Our target is an S1 motif domain-containing protein from Amycolatopsis.

Here is its sequence: MSGFEVGAVVTGTVSAIPRPGAIGLFVDLEGDRQGFVDVLILPRQVESWPAVGTTTTFEVLARRPEQVRLWPLDPEFRSGPLDNGVSEAEWRARKERYPVGTALTAEVTRAFVSDGSYLVRYEGGWSLLEGDGEPPEVGTRAAYEVVRHLDTTRRTLLRPGT

And here is the starting minibinder: MDLWEKFKDNPKLFDILVIVLRDFTKEYKTPDSTLEEFINFVEDNGFAELFSDLSEDEYEEALDDALDYFFKVNF

Predicted starting complex, target first:
């Protein structure tokens, strides 16, 4: 589904809440795709969760083969700030320092063997890398290409360099 | 779903981990927090007794899994 790339803004309808206050909630997306919003992203108070039948907007956090992971864009449906606590000044500085299409050097600070994803740290920021193999060893320094800056959630999307 | 998939056979432990992770706020913890720092947070904030049914190895494994999950959800 071409409309569900990381960082895309999508409209969806809450379809199920399997265990209110736990697990999270499922979202019906276009093309019969299933979205999922994790409990940690949702408000502590279950009364503040969007009810089944609520139609609202989300940013795509991650693609999985059978499930699209989502962040709600309405701040009333989130446990934390939409901007991930990244100030406007910090965000502007990161975008100026690391223009789209350029390379940056970063260090792997955490590796998730279960799915091959990993976190990298660079001056003025961090990014999660999706992978499908063995992640790099923690401490590895490498070059990454800046793919996009996602203004709404203040995330910087990277991919490994050549 | 990743945390639930790992702990669905122990829903009490799952619920405890969600409580702990919600208190572990990203305003005061960066994506380079270590397992040692997270264990210290758990113990300094009085959460360790909630895990009293786990062996030491089970406790550390659960917290390591929870911290991995926290970063994947939030970053």
């Amino acid at each position: 589904m071409s409309g569900f790339e990381v960082g895309a803004v999508v409209t969806g309808t809450v379809s199920a809440i399997p265990r209110p206050g736990a697990i999270g909630l499922f979202v019906d997306l276009e093309g019969d795709r299933q979205g999922f919003v994790d409990v940690l992203i949702l408000p502590r108070q279950v009364e503040s969760w969007p009810a089944v039948g609520t139609t609202t907007t989300f940013e795509v956090l991650a693609r999985r083969p059978e499930q699209v992971r989502l962040w709600p864009l309405d701040p009333e449906f989130r446990s934390g700030p939409l901007d991930n606590g990244v100030s406007e000044a910090e965000w502007r500085a990161r975008k100026e320092r690391y223009p789209v299409g350029t390379a940056l050097t970063a260090e792997v600070t955490r590796a998730f063997v279960s799915d091959g994803s990993y976190l990298v740290r660079y001056e003025g920021g961090w990014s999660l890398l999706e992978g499908d193999g063995e992640p790099p060893e923690v401490g590895t320094r490498a070059a990454y290409e800046v793919v996009r800056h996602l203004d709404t959630t203040r995330r910087t999307l990277l991919r490994p360099g050549t | 779903m990743d945390l639930w998939e790992k702990f669905k056979d122990n829903p009490k432990l799952f619920d405890i981990l969600v409580i702990v992770l919600r208190d572990f706020t990203k305003e005061y913890k960066t994506p380079d927090s270590t397992l040692e720092e997270f264990i210290n947070f758990v113990e300094d904030n009085g959460f360790a007794e909630l895990f009293s049914d786990l062996s030491e190895d089970e406790y550390e494994e659960a917290l390591d899994d929870a911290l991995d999950y926290f970063f994947k959800v939030n970053f």

Every structure and binding outcome that follows was computed by a predictive model, not measured.

## Phe71 to Ile

We begin in the binder's fifth helix with Phe71 to Ile. The phenylalanine rested against the target's Arg110, Phe112 and Leu119. Applied to the starting design, the mutation was predicted to favor binding, and this variant became the template, the best design so far. Isoleucine kept the Arg110 and Phe112 contacts, while binder Pro31 took over Leu119. The smaller hydrophobic side chain may have let that loop settle closer.

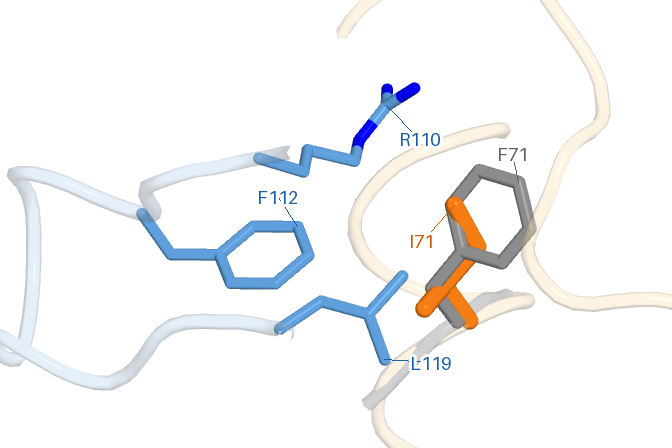
Binder Phe71 to Ile, with the old side chain in gray, the new one in orange, and target Arg110, Phe112 and Leu119 in blue. Here and below, any dashes link polar atoms that lie close in one sampled model; the text goes by what most predictions agree on, which may be fewer bonds.

## Tyr69 to Leu

In the same helix came Tyr69 to Leu. The tyrosine hydrogen-bonded to target Asp38 and lay against both it and Leu40. The prediction was reduced affinity, so tyrosine stayed. Leucine found no stable contact, and binder Val73 lost target Leu40. Asp38 probably needed a polar partner here.

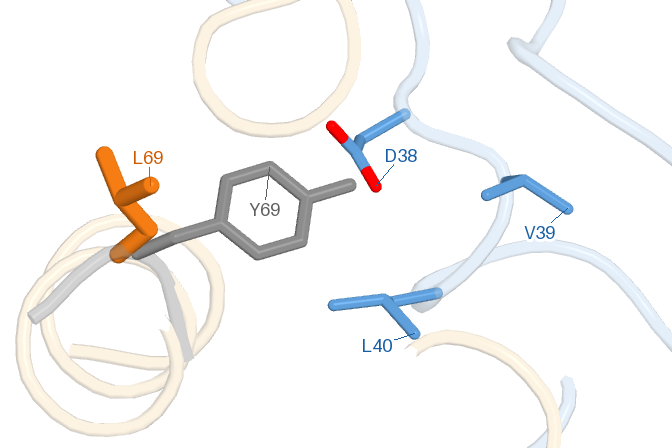
Binder Tyr69 to Leu, beside target Asp38, Val39 and Leu40.

## Asn74 to Ser

Near the binder's C-terminus, Asn74 only brushed target Leu40, Ile41, Trp71 and Asn84. With Asn74 to Ser, the modelled binder held the target about as firmly, and the template was unchanged. Serine just grazed Asn84, suggesting that neither side chain contributed much.

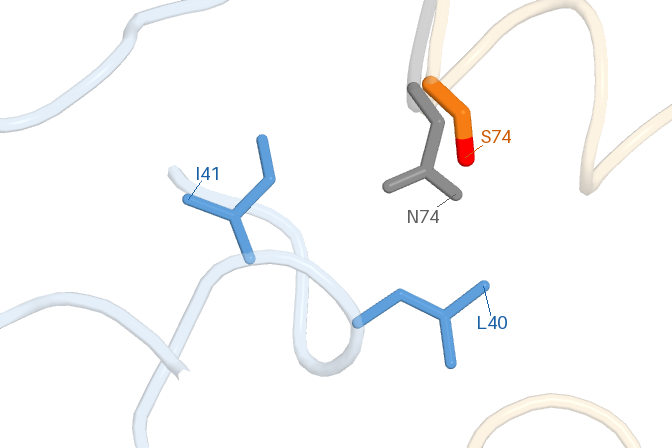
Binder Asn74 to Ser, near target Leu40 and Ile41.

## Lys26 to Gln

Over in the second helix, Lys26 to Gln replaced a positive charge close to target Arg44. Applied to the template, it was predicted to be roughly neutral for binding and was not kept. Glutamine skimmed Arg44, so any repulsion it relieved was presumably mild.

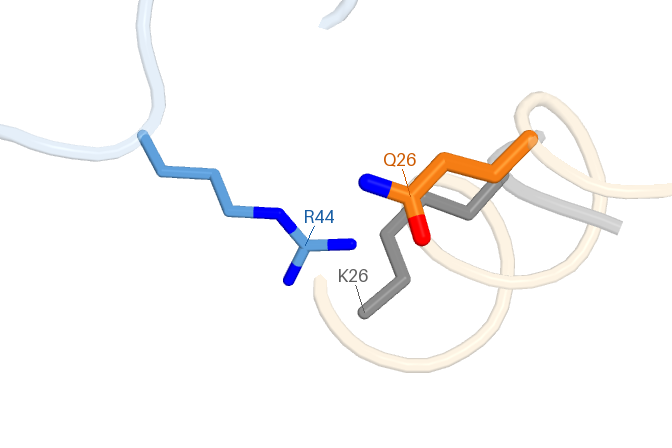
Binder Lys26 to Gln, next to target Arg44.

## Arg22 to Asp

One turn away was Arg22 to Asp. The arginine hydrogen-bonded to the target backbone at Val39, Leu42 and Pro43, and leaned on Val39 and Arg44. The computed verdict was a large loss of affinity, and arginine stayed.

Aspartate touched target Arg44 and hydrogen-bonded to Ser79, but those backbone bonds vanished, as did the salt bridge from binder Asp15 to target Arg19. A short acid cannot donate hydrogen bonds to backbone carbonyls as arginine does, which likely explains the cost.

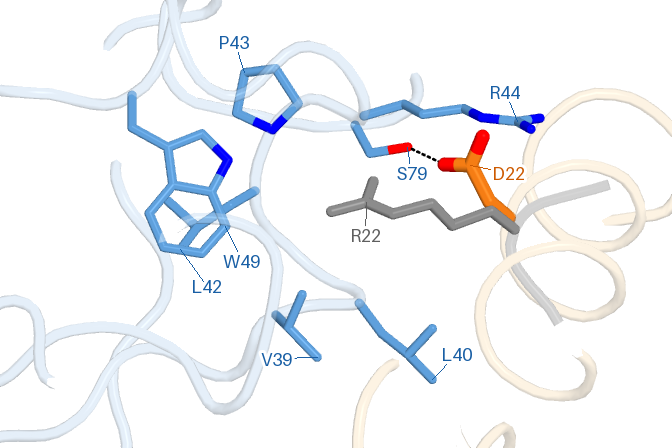
Binder Arg22 to Asp, among target Val39, Leu42, Pro43, Arg44 and Ser79.

## Met1 to Trp

At the binder's N-terminus, Met1 sat against target Phe26 and Phe36. With Met1 to Trp, the predicted hold was about as firm, so methionine remained. Tryptophan kept both aromatic partners and reached target Ile23. Extra contact at a presumably mobile chain end may be worth little.

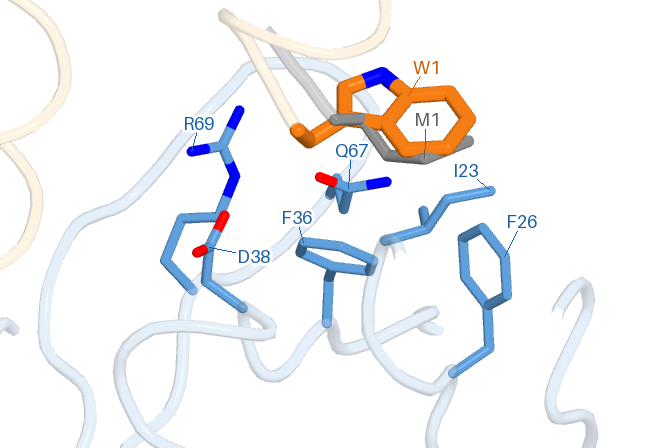
Binder Met1 to Trp, with target Ile23, Phe26, Phe36 and Asp38.

## Ile71 to Glu

Back in the fifth helix, Ile71 to Glu replaced the side chain lying against target Arg110 and Phe112. On this template, it was predicted to disfavor binding strongly and was dropped. Glutamate formed a salt bridge with Arg110 but lost Phe112, and binder Pro31 left target Leu119. Apparently a charge pair could not replace nonpolar packing here.

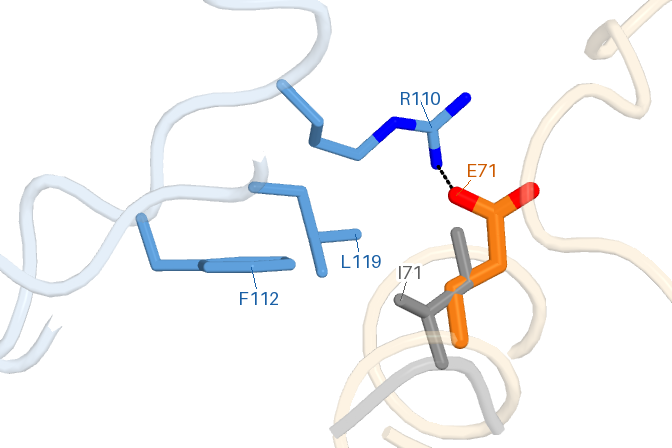
Binder Ile71 to Glu, facing target Arg110, Phe112 and Leu119.

## Phe14 to Leu

Phe14 to Leu changed a second-helix residue that contacted target Ile23. The model rated it about neutral for affinity, and it was not carried forward. Leucine met target Ala22 instead, plausibly trading one modest hydrophobic contact for another.

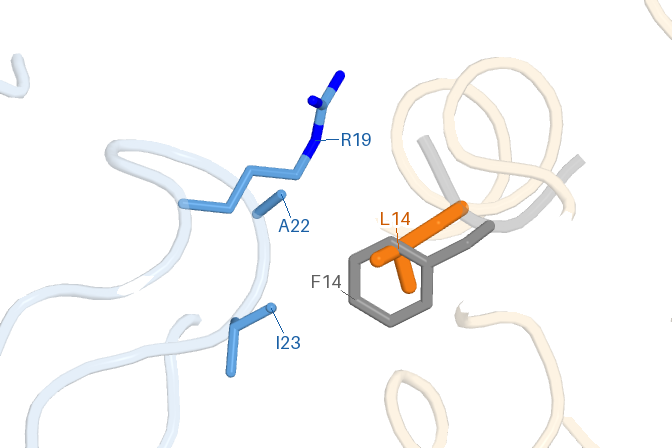
Binder Phe14 to Leu, near target Arg19, Ala22 and Ile23.

## Tyr69 to His

Recall that binder Tyr69 hydrogen-bonded to target Asp38 and rested on Asp38 and Leu40. With Tyr69 to His, the binder was predicted to hold more firmly, and this became the template. Histidine kept the hydrogen bond without the packing, while binder Trp4 replaced Met1 against target Phe36. The bond seems to be the important feature, though these contacts do not clearly explain the gain.

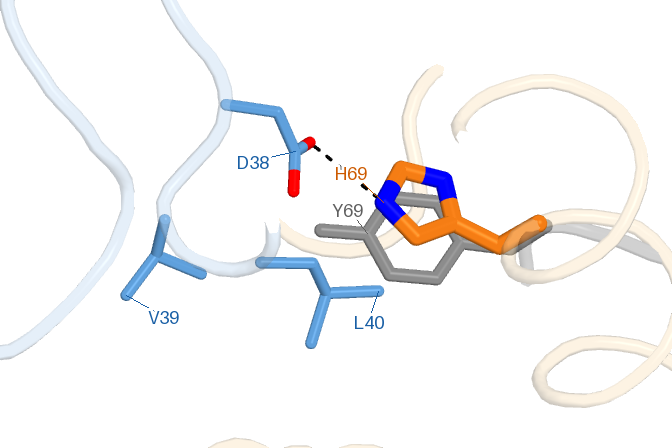
Binder Tyr69 to His, beside target Asp38, Val39 and Leu40.

## Thr30 to Ile

Thr30 to Ile altered a binder loop residue lying on target Trp126. Applied to the template, it heavily disfavored computed binding, so threonine stayed. Isoleucine still touched Trp126, but binder Pro31 lost target Leu119, and binder Phe75 moved onto target Leu119 and Leu128. The extra bulk or missing hydroxyl may have disturbed the loop's seating.

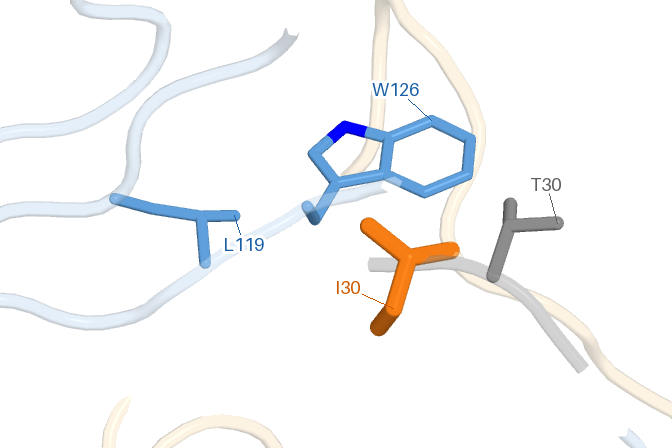
Binder Thr30 to Ile, with target Leu119 and Trp126.

## Asp68 to Thr

Now consider Asp68 to Thr in the fifth helix. The aspartate formed a salt bridge with target Arg110 and touched Phe112. Predicted affinity was essentially unchanged, and the template stood. Threonine kept only Phe112, suggesting that the bridge was dispensable.

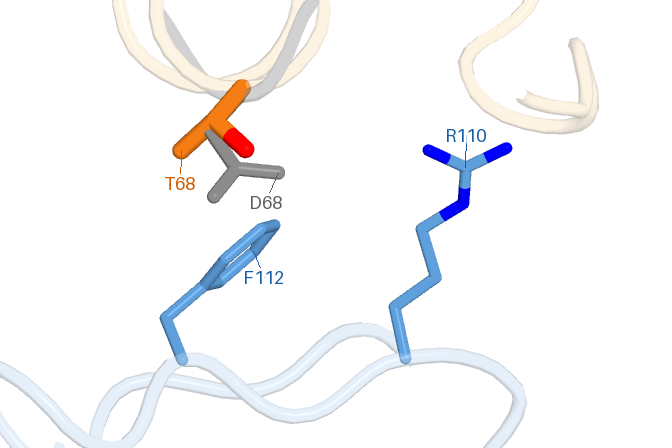
Binder Asp68 to Thr, beside target Arg110 and Phe112.

## Phe70 to Trp

Nearby, binder Phe70 made only glancing contact with target Leu40. With Phe70 to Trp, the modelled binder gripped more firmly, giving us a new template. Tryptophan also scarcely reached Leu40, so the contacts do not explain the improvement.

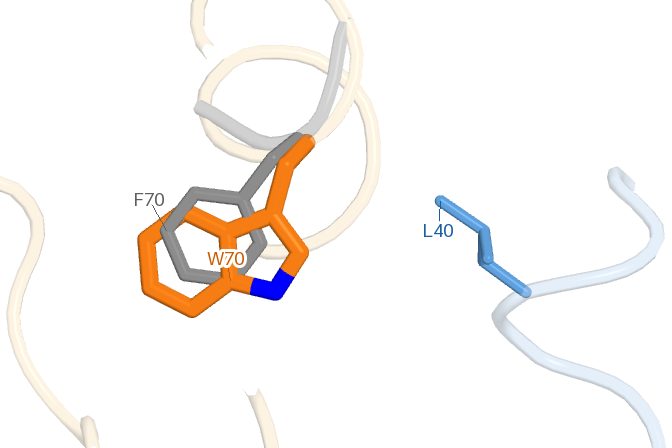
Binder Phe70 to Trp, near target Leu40.

## Asp68 to Ser

Asp68 to Ser revisited the aspartate that paired with target Arg110 and lay against Phe112. On the updated template, it made little difference to predicted binding and was set aside. Serine retained Phe112 without the salt bridge, again implying that this charge pair added little.

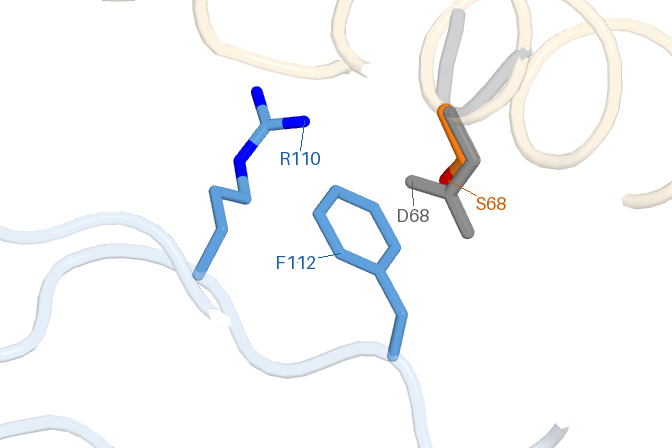
Binder Asp68 to Ser, beside target Arg110 and Phe112.

## Leu21 to Val

In the second helix, Leu21 to Val shortened a side chain resting on target Leu40. The model marked it as lowering affinity, so leucine stayed. Valine still contacted Leu40, leaving the cause unclear. It may have fitted less snugly, and its beta-branched shape generally suits helices less well.

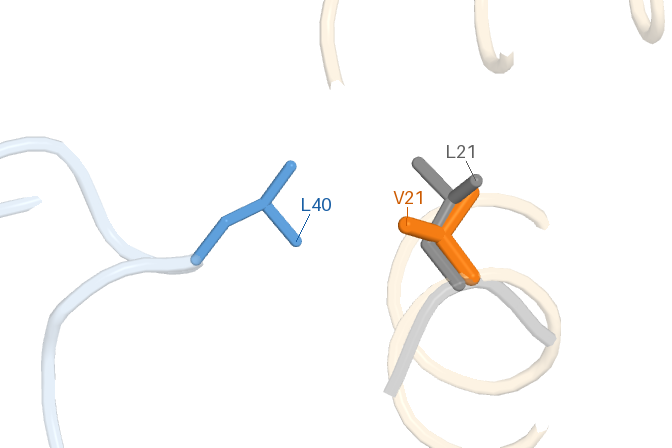
Binder Leu21 to Val, against target Leu40.

## Asn74 to Glu

Binder Asn74 lay at the fringe of target Leu40, Trp71 and Asn84. With Asn74 to Glu, the binder was expected to hold about as firmly, and asparagine was retained. Glutamate brushed the same residues, consistent with a tolerant edge position.

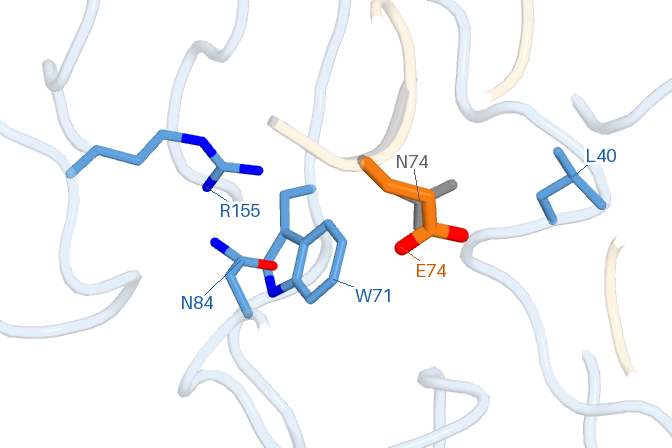
Binder Asn74 to Glu, near target Leu40, Trp71, Asn84 and Arg155.

## Trp70 to Gln

Trp70 to Gln swapped the ring that grazed target Leu40 for a polar amide. Applied to the template, it was about neutral for computed binding, and tryptophan stayed. Glutamine was similarly peripheral, so the earlier gain here probably did not depend on a large aromatic ring.

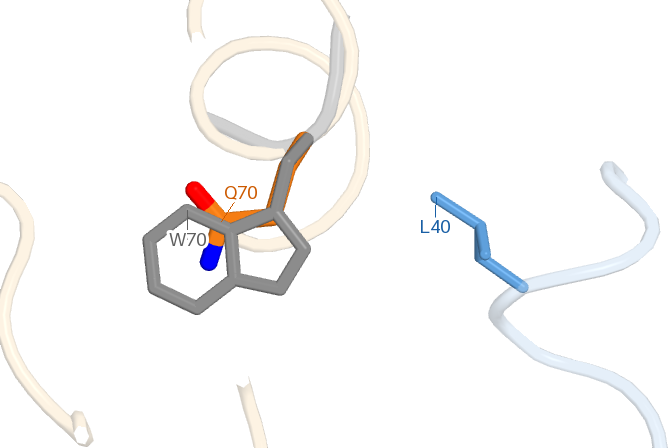
Binder Trp70 to Gln, near target Leu40.

## His69 to Arg

His69 to Arg replaced the histidine hydrogen-bonded to target Asp38. The prediction was sharply reduced affinity, and histidine remained. Arginine made a salt bridge with Asp38 and touched target Leu40, but binder Arg22 lost its packing against target Val39 and its bond to the Pro43 backbone. Accommodating the longer side chain may have loosened that anchor.

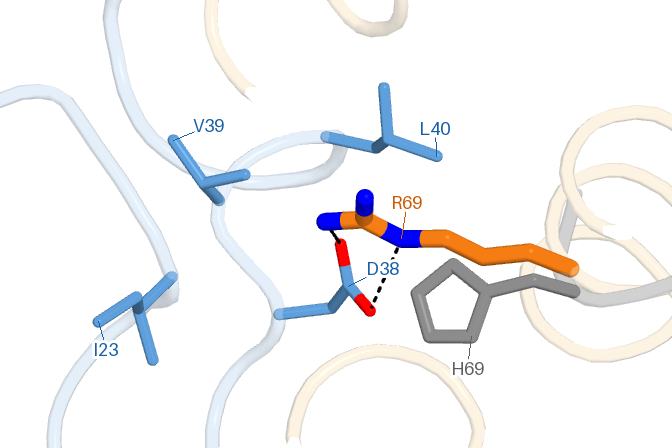
Binder His69 to Arg, among target Ile23, Asp38, Val39 and Leu40.

## His69 to Tyr

His69 to Tyr returned that same partner of target Asp38 to its starting identity. With tyrosine, the predicted hold was about as firm, and the template kept histidine. Tyrosine preserved the hydrogen bond and regained its packing against target Asp38 and Leu40. Histidine's earlier advantage did not recur with binder Trp70 present, so it may depend on context.

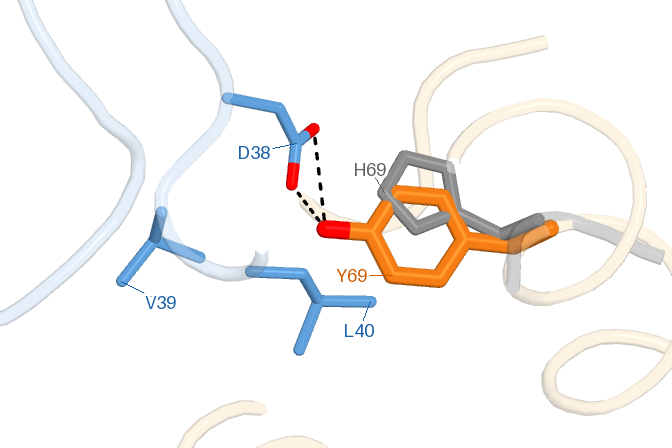
Binder His69 to Tyr, beside target Asp38, Val39 and Leu40.

## Phe14 to Gln

Phe14 to Gln put an amide where the binder's ring touched target Ile23. Applied to the template, it favored predicted binding and was carried forward.

Glutamine kept Ile23 and hydrogen-bonded to target Arg19. Binder Trp4 gained contact with target Val39 and hydrogen bonds to Asp38 and the Ile23 backbone, although binder Asp23 lost its salt bridge to target Arg44. The benefit may have come from both the new polar partner and a better-seated Trp4.

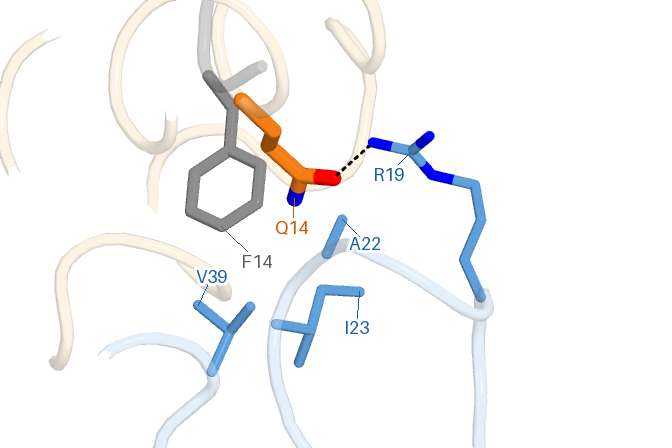
Binder Phe14 to Gln, with target Arg19, Ala22, Ile23 and Val39.

## What the predictions favor

That variant was the best overall, combining Phe14 to Gln, Tyr69 to His, Phe70 to Trp and Phe71 to Ile. It was predicted to bind far better than the start, with a confidently modelled interface.

Here is its sequence: MDLWEKFKDNPKLQDILVIVLRDFTKEYKTPDSTLEEFINFVEDNGFAELFSDLSEDEYEEALDDALDHWIKVNF

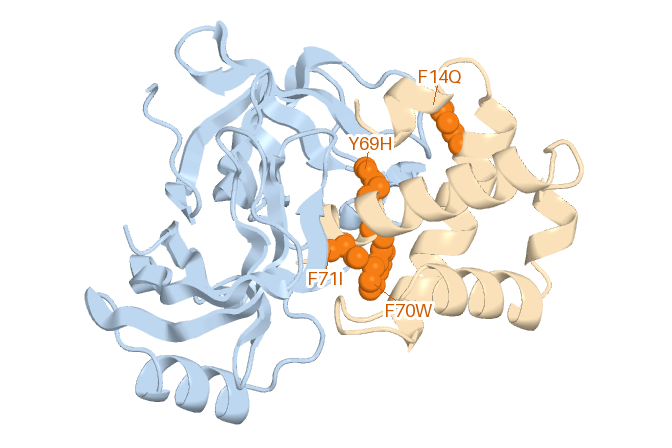
The final complex, with the target in pale blue, the binder in pale orange, and side chains that differ from the start as orange spheres.

So what does this target want? In the binder's second helix, the predictions favor arginine at 22 to bond with the target backbone, leucine at 21 against target Leu40, and glutamine at 14 to reach target Arg19 while touching Ile23. In the following loop, they favor keeping Thr30, which sits with Pro31 on target Trp126.

In the fifth helix, they favor a hydrogen-bonding ring at 69, histidine or tyrosine, for target Asp38, and a compact hydrophobic residue at 71 against target Arg110 and Phe112. Tryptophan or glutamine serves at 70, while binder positions 1, 26, 68 and 74 tolerated the substitutions tried.

The predictions argue against valine at 21, isoleucine at 30, leucine at 69 and aspartate at 22. They also caution against choosing residues by charge alone: glutamate at 71 and arginine at 69 each made a salt bridge, yet both were predicted to bind far worse.